The target was UPF0212 protein FQU85_11945 from Halobacteria.

Target sequence: MDRRVVLEAAVPVYDVDTADEAVRIAIAKTGDSLNPDLNYVDIGPATRECPNCGEPENAAFVAADEGLVALELELTVYNVERDEHAARIARSELGRHLADVPLAVLDVADA

Starting nanobody, numbered sequentially along the chain: QVQLQESGGGLVQPGGSLRLSCAASGTDFNGYAMGWYRQAPGKERELVASIFVSVTSLYAESVEGRFTISRDNVKNTLYLQMNSLKPEDTAMYYCRDFETDSWGQGTQVTVSS

The two are predicted to dock like this:
Amino acid sequence: MDRRVVLEAAVPVYDVDTADEAVRIAIAKTGDSLNPDLNYVDIGPATRECPNCGEPENAAFVAADEGLVALELELTVYNVERDEHAARIARSELGRHLADVPLAVLDVADA
Amino acid sequence: QVQLQESGGGLVQPGGSLRLSCAASGTDFNGYAMGWYRQAPGKERELVASIFVSVTSLYAESVEGRFTISRDNVKNTLYLQMNSLKPEDTAMYYCRDFETDSWGQGTQVTVSS
């Protein structure tokens, strides 16, 4: 059974002035790290909401030329029996390519 | 102004555990985006665990399954539970609040036999 896995990544970026710049650089940096082996992974800014009000928040925090960007990564894991196995495979594959980038599995669903 | 103070570091044998604490004080602290960094001698500082406003805990591959980040909002304290420690975990550990760009002074963790 094929499973769609969504992860969040906390990507540090440097020499940036704005949140928009940080997001663009984080996406490019992540894409470069995944190419060519994982070129099928969808990369985008994370969707985050204020826990108190539910309004969208920025995917990036920027201070002193340095940023931390929350990205969502999505891929399909093929031919797995369980959600936990799909999550572990996705986490491990992405982690090998994204050394020193914190990751968490957010969701696993049928593809 | 936000001040961060780490504690809980020390000398531990391989396979042991430590719990680091980062106490936050000052005005305007909300802790929506915080993390733990480490820096070993001769190496660049690396982000090993972070917690965002969504309360999602994220971990670097090298510490996944061994470290746990958590936050006590009543005490304004960020924690890092470190289990199954290895010699390569030896480093100065720092907490950071990204919104205020505040750093602690660090706490040393040394894992040796």
């Amino acid at each position: 059974m094929d499973r769609r896995v969504v992860l969040e990544a906390a990507v540090p970026v440097y020499d940036v002035d704005t949140a928009d710049e940080a997001v663009r650089i984080a996406i490019a940096k992540t894409g470069d790290s995944l190419n060519p082996d994982l070129n099928y992974v969808d990369i985008g800014p994370a969707t985050r909401e204020c826990p108190n009000c539910g309004e969208p928040e920025n995917a990036a925090f920027v201070a002193a030329d340095e940023g931390l960007v929350a990205l969502e990564l999505e891929l399909t894991v093929y031919n797995v029996e369980r959600d936990e196995h799909a999550a572990r495979i996705a986490r491990s594959e992405l982690g090998r390519h994204l050394a020193d980038v914190p990751l968490a599995v957010l969701d696993v669903a049928d593809a | 102004q936000v001040q961060l103070q780490e504690s809980g570091g020390g000398l531990v044998q391989p396979g042991g555990s430590l719990r680091l604490s980062c106490a936050a004080s000052g005005t305007d602290f909300n802790g929506y985006a915080m993390g733990w960094y480490r820096q070993a001698p001769g190496k660049e500082r690396e982000l090993v665990a972070s917690i965002f406003v969504s309360v999602t805990s994220l971990y670097a591959e090298s510490v996944e399954g061994r470290f746990t980040i958590s936050r006590d909002n009543v005490k304004n304290t960020l924690y890092l539970q470190m289990n199954s420690l290895k010699p390569e975990d030896t480093a100065m550990y720092y907490c950071r609040d990204f919104e205020t760009d505040s750093w602690g002074q660090g706490t040393q963790v040394t894992v040796s036999s």

All structures and binding outcomes here were predicted by computation, and none was measured in an assay.

The first variant combined L58→K in the binder's CDR2 with F98→H in CDR3. L58 had rested against target E8, A9, P102, L103 and A104, and F98 against target L68. So edited, the binder was predicted to bind less strongly than the template, meaning the best design so far. It could not be placed reliably on the target. Both substitutions put polar groups against largely nonpolar surface, so either could have been responsible.

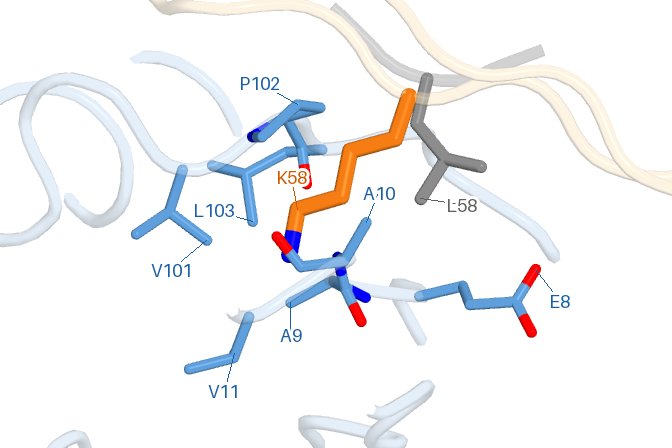
L58→K laid onto the template's pose near target E8, A9, P102 and L103, with the old side chain gray, the new one orange and target residues blue. These views use one predicted model apiece and draw its polar contacts as dashes; the text follows the consensus of the predictions, so the two can differ.

Next, L58→K was paired with A33→L in CDR1, where the alanine had touched target F61. Against the template, the prediction was weaker binding. Again no dependable pose emerged. The lysine was a shared suspect, though a larger residue at 33 might also have crowded F61.

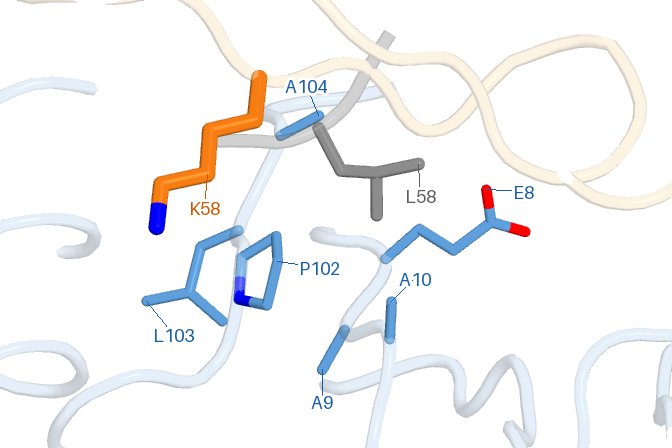
L58→K with target E8, A9, A10, P102, L103 and A104.

L58→K then came with E99→D, which shortened a CDR3 side chain that had lain against target F61. This entry was a predicted regression, with its pose unresolved. Lysine was never tried alone, but the repeated result suggested that a long, charged side chain suited position 58 poorly.

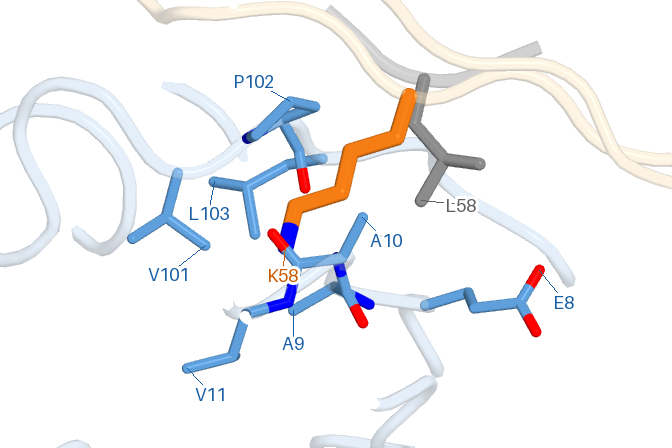
L58→K laid onto the template's pose beside target A9, A10, P102 and L103.

When L58→W alone replaced the leucine lying across target E8, A9 and P102 to A104, predicted affinity fell. The model found no convincing placement. Tryptophan is hydrophobic, so its bulk was the likelier problem.

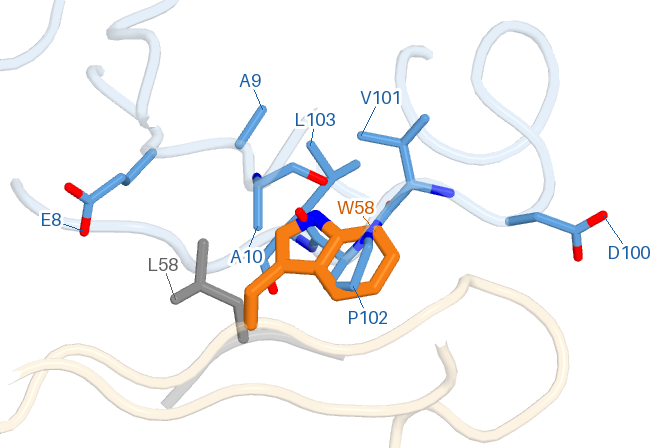
L58→W laid onto the template's pose near target E8, A9, P102 and L103.

With the same leucine trimmed by L58→A, the binder was expected to bind about as strongly as before. Alanine kept target P102, L103 and A104 but no longer reached E8 or A9, while binder F52 picked up target V69. Some of leucine's reach was apparently dispensable in this background. The template stayed as it was.

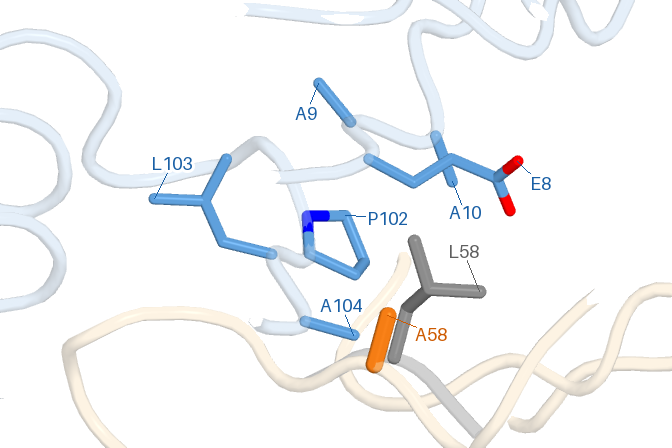
L58→A with target E8, A9, P102, L103 and A104.

The following variant joined A33→P with V53→L in CDR2. A33 had touched target F61, and V53 had touched target R48, P51 and E57. Compared with the template, modelled binding was stronger. P33 kept F61, whereas L53 retained only E57, so the contacts did not explain the gain. Proline may have stiffened CDR1, but neither substitution was isolated. Both were carried forward.

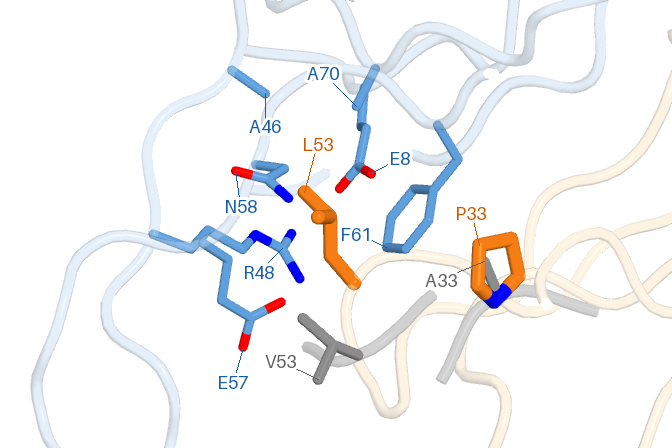
V53→L and A33→P with target R48, E57, N58, F61 and A70.

F52→M changed a CDR2 ring that by then sat among target A10, F61, L68 and A70. The result was a large predicted improvement. Methionine held on to A10, L68 and A70 and let go of F61. A slimmer, flexible side chain probably fitted this hydrophobic patch better than a rigid ring. M52 joined the template.

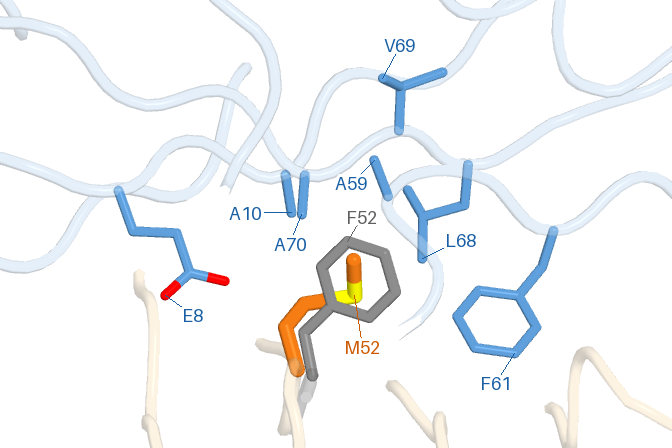
F52→M with target A10, F61, L68 and A70.

R96→P removed the arginine at the base of CDR3 that had formed a salt bridge with target E66. With it in place, predicted affinity dropped sharply. Proline made no lasting contact, and the pose shifted, bringing binder residues 31 to 33 against target N58 and A59. Binder Y59 lost its backbone hydrogen bonds to target R91 and L103, and binder T56 its bond to target R48. The missing charge pair and proline's backbone constraint could both have contributed.

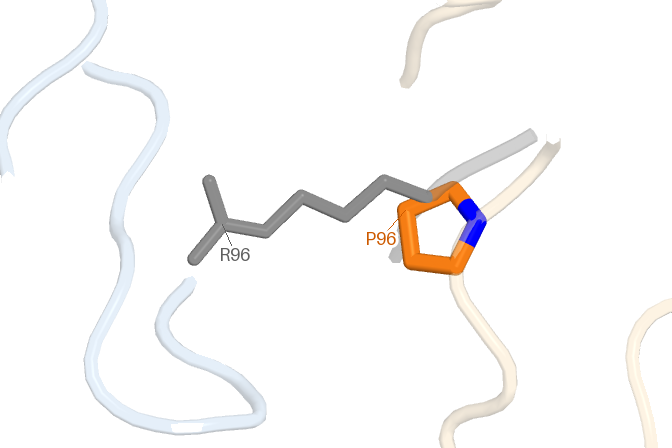
R96→P with the old binder laid onto the new pose and no target residue close enough to draw.

L58→W was tried on the updated template, where the leucine also reached target A10. This time the binder was predicted to bind far less strongly. Once more it had no trustworthy pose, suggesting that the changes elsewhere had made no room for an indole.

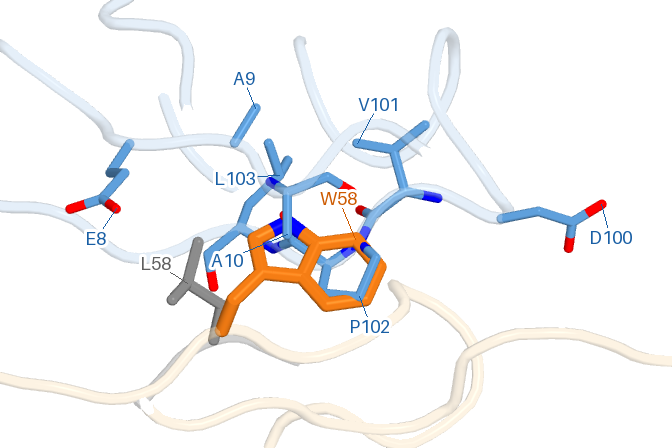
L58→W laid onto the template's pose beside target A9, A10, P102 and L103.

D101→V replaced a CDR3 aspartate that had leaned on target A63. Relative to the template, computed binding was stronger. Valine touched target A64, binder F98 gained target G67, and binder T56 lost its hydrogen bond to target R48. A nonpolar side chain plausibly suited these alanines better, and removing a negative charge may have helped against an acidic target. The substitution was kept.

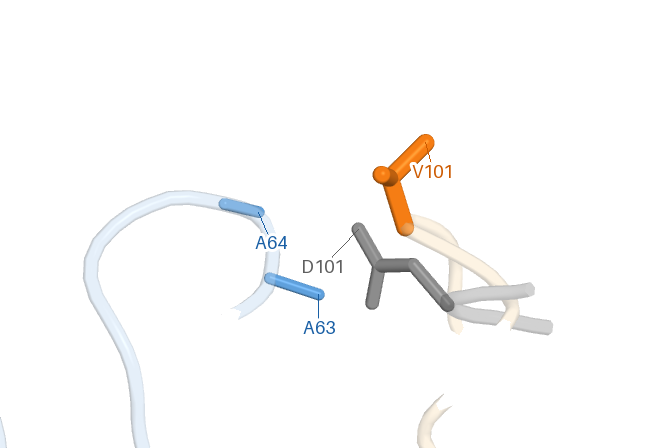
D101→V with target A63 and A64.

P33→Y and L58→S came together, altering the proline against target F61 and the leucine spanning target E8 to A10 and P102 to A104. This entry was a large predicted step backward, and its placement was uncertain. Since alanine had earlier been tolerated at 58, small size alone was an unlikely explanation. Serine's polarity or tyrosine's bulk could have been the cause.

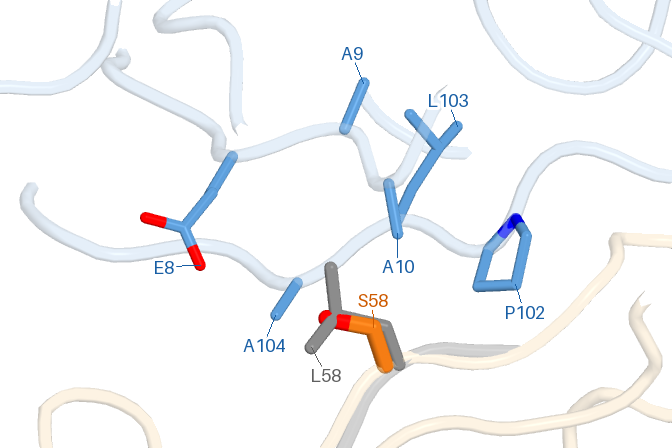
L58→S with target E8, A9, A10, P102, L103 and A104.

Another pair was Y59→R in CDR2 and F98→L. Y59 had hydrogen-bonded through its backbone to target R91 and L103, and F98 had touched target G67 and L68. When both went in, predicted affinity fell steeply, and no reliable pose remained. Arginine could in principle make the same backbone bonds, but it may have been repelled by R91. Losing the ring at 98 may also have mattered.

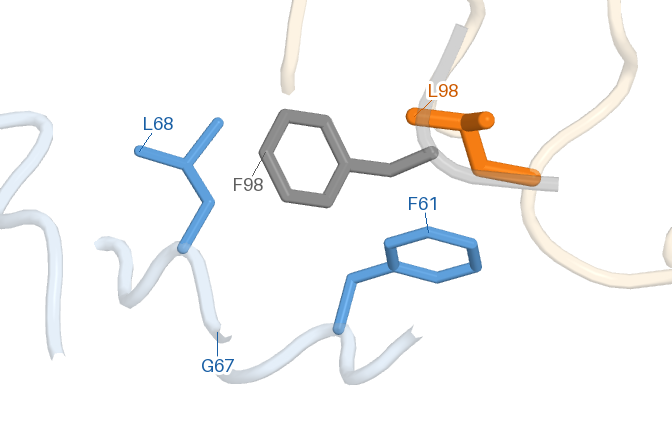
F98→L with target F61, G67 and L68.

L58→I moved only the branch point of the side chain covering target E8 to A10 and P102 to A104. The edited binder was expected to bind much less strongly. Isoleucine touched the same residues, binder L47 gained target A10, and binder W103 gained a hydrogen bond and contact with target E66. The contacts therefore did not account for the loss. Branching next to the backbone may have fitted poorly.

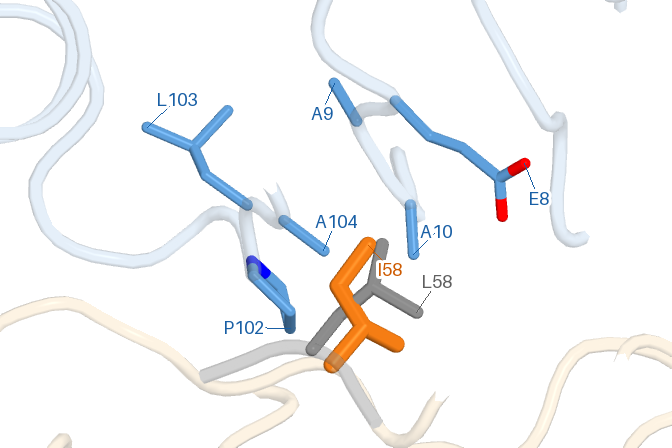
L58→I with target E8, A9, A10, P102, L103 and A104.

Y32→N replaced a CDR1 tyrosine that had been resting on target F61. Set against the template, it was predicted to be stronger. Asparagine had no persistent target contact, but binder M52 regained F61 and binder L53 reached target A59, while binder F98 lost target G67. Removing the ring may have let CDR2 settle closer. N32 was carried forward.

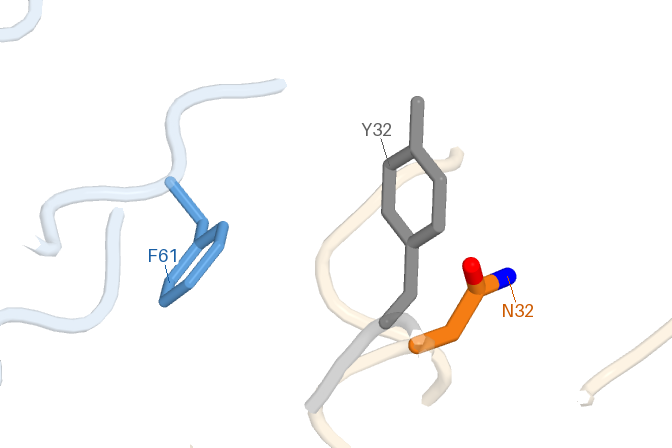
Y32→N with target F61.

L53→T was combined with R96→D. L53 had lain against target R48, A59 and A70, and R96 had paired with target E66. This variant was a major regression in the predictions. T53 hydrogen-bonded to R48 and touched target F61, while D96 put a negative charge near E66. Binder S50, M52 and V101 lost target P102, F61 and A63, respectively. Charge repulsion was a plausible cause, consistent with the proline result at 96, though threonine's share could not be separated.

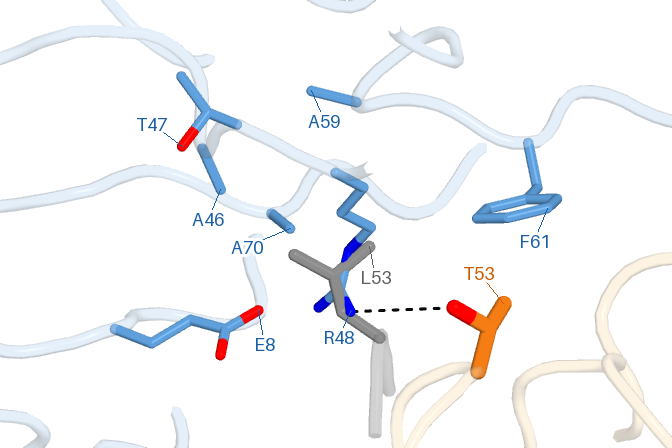
L53→T with target R48, A59, F61 and A70.

When F98→I replaced the ring lying on target L68, modelled affinity declined. Isoleucine kept L68 and added target F61, so an extra contact did not mean a better fit. The site may prefer phenylalanine's flat, nonpolar face, which would also agree with the paired histidine and leucine variants.

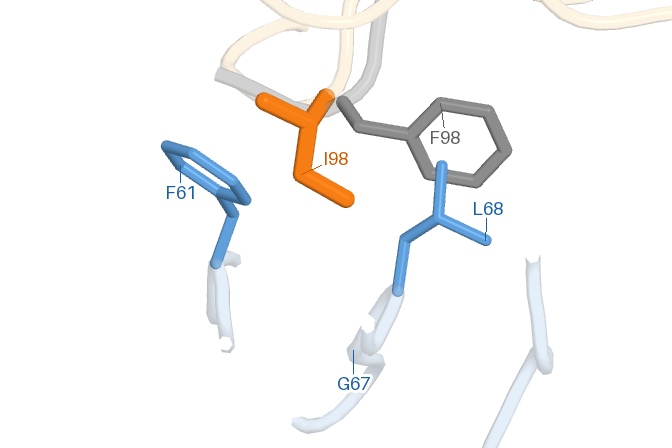
F98→I with target F61, G67 and L68.

With P33→V in place of the proline against target F61, the binder was predicted to bind less tightly. Valine still touched F61, and binder E99 now did too, but binder M52 lost F61 and binder L53 lost target A59. Proline's compact ring may have held the neighboring loops in a better arrangement.

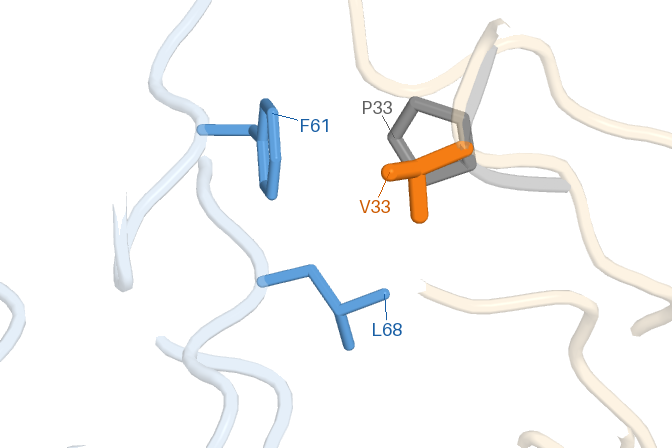
P33→V with target F61 and L68.

L58→I was repeated on the template carrying N32, with leucine still spanning target E8 to A10 and P102 to A104. Versus that template, predicted binding was far weaker. Isoleucine missed E8, and binder S50 lost target P102. Seen in two backgrounds, the penalty pointed to side-chain shape, since the two isomers are similarly hydrophobic.

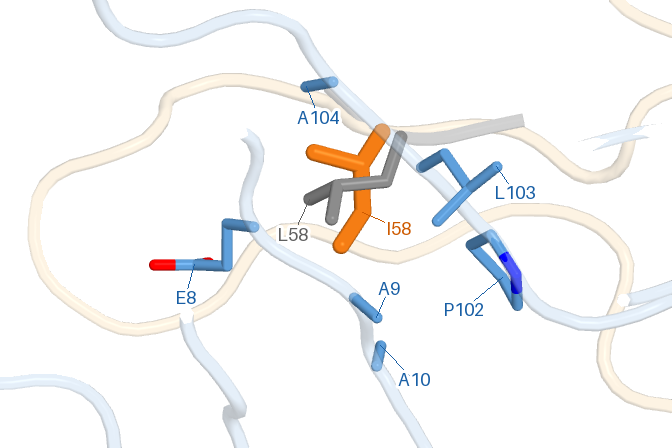
L58→I among target E8, A9, A10, P102, L103 and A104.

M52→W was paired with V101→E. The methionine had touched target A10, F61, L68 and A70, and the valine target A63 and A64. This entry was a large predicted setback. W52 lost A10, while E101 kept both alanines. Binder L53 traded target A59 for E57, binder T56 regained its hydrogen bond to target R48, and binder S50 lost target P102. The pair restored a ring at 52 and an acid at 101, both features whose removal had helped, so either or both could have done the damage.

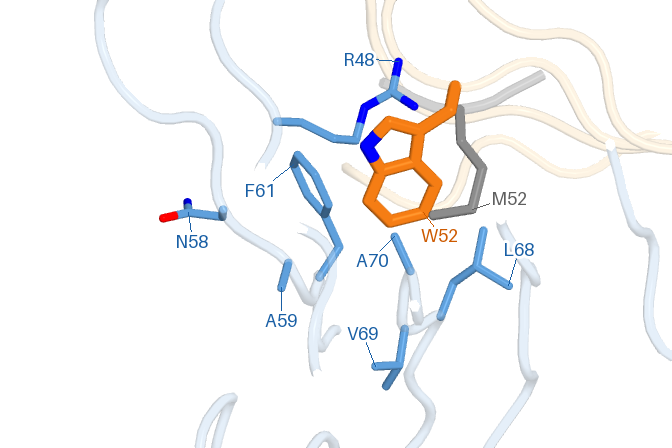
M52→W with target R48, A59, F61, L68 and A70.

The best design overall carried Y32→N, A33→P, F52→M, V53→L and D101→V. It had a confidently modelled interface and was predicted to bind far better than the starting nanobody.

Final sequence: QVQLQESGGGLVQPGGSLRLSCAASGTDFNGNPMGWYRQAPGKERELVASIMLSVTSLYAESVEGRFTISRDNVKNTLYLQMNSLKPEDTAMYYCRDFETVSWGQGTQVTVSS

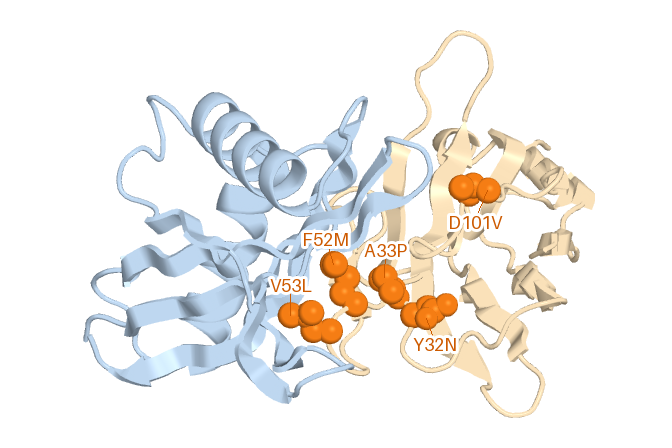
The final complex, with the target pale blue, the binder pale orange and side chains that differ from the start shown as orange spheres.

For this target, the predictions favored closely fitted nonpolar side chains supported by a few polar anchors. In the binder's CDR2, position 52 did best with flexible methionine against target A10, F61, L68 and A70, beside L53 on target R48, A59 and A70. Position 58 suited leucine across target E8 to A10 and P102 to A104, with alanine tolerated in the starting background. Around target F61, the preferred CDR1 had proline at 33 and asparagine in place of tyrosine at 32. CDR3 did best with phenylalanine at 98 on target L68 and valine at 101 on target A63 and A64.

The polar anchors to preserve were binder R96 with target E66 and the backbone bonds from binder Y59 to target R91 and L103. Binder E61 also formed a salt bridge with R91, though it was never varied. The predictions argued against tryptophan or isoleucine at binder position 58, proline at 96, valine at 33, isoleucine at 98, and a return to phenylalanine at 52 or aspartate at 101. Less certainly, because they appeared only in pairs, they also disfavored lysine or serine at 58, large residues at 33, tryptophan at 52, arginine at 59, aspartate at 96 and glutamate at 101.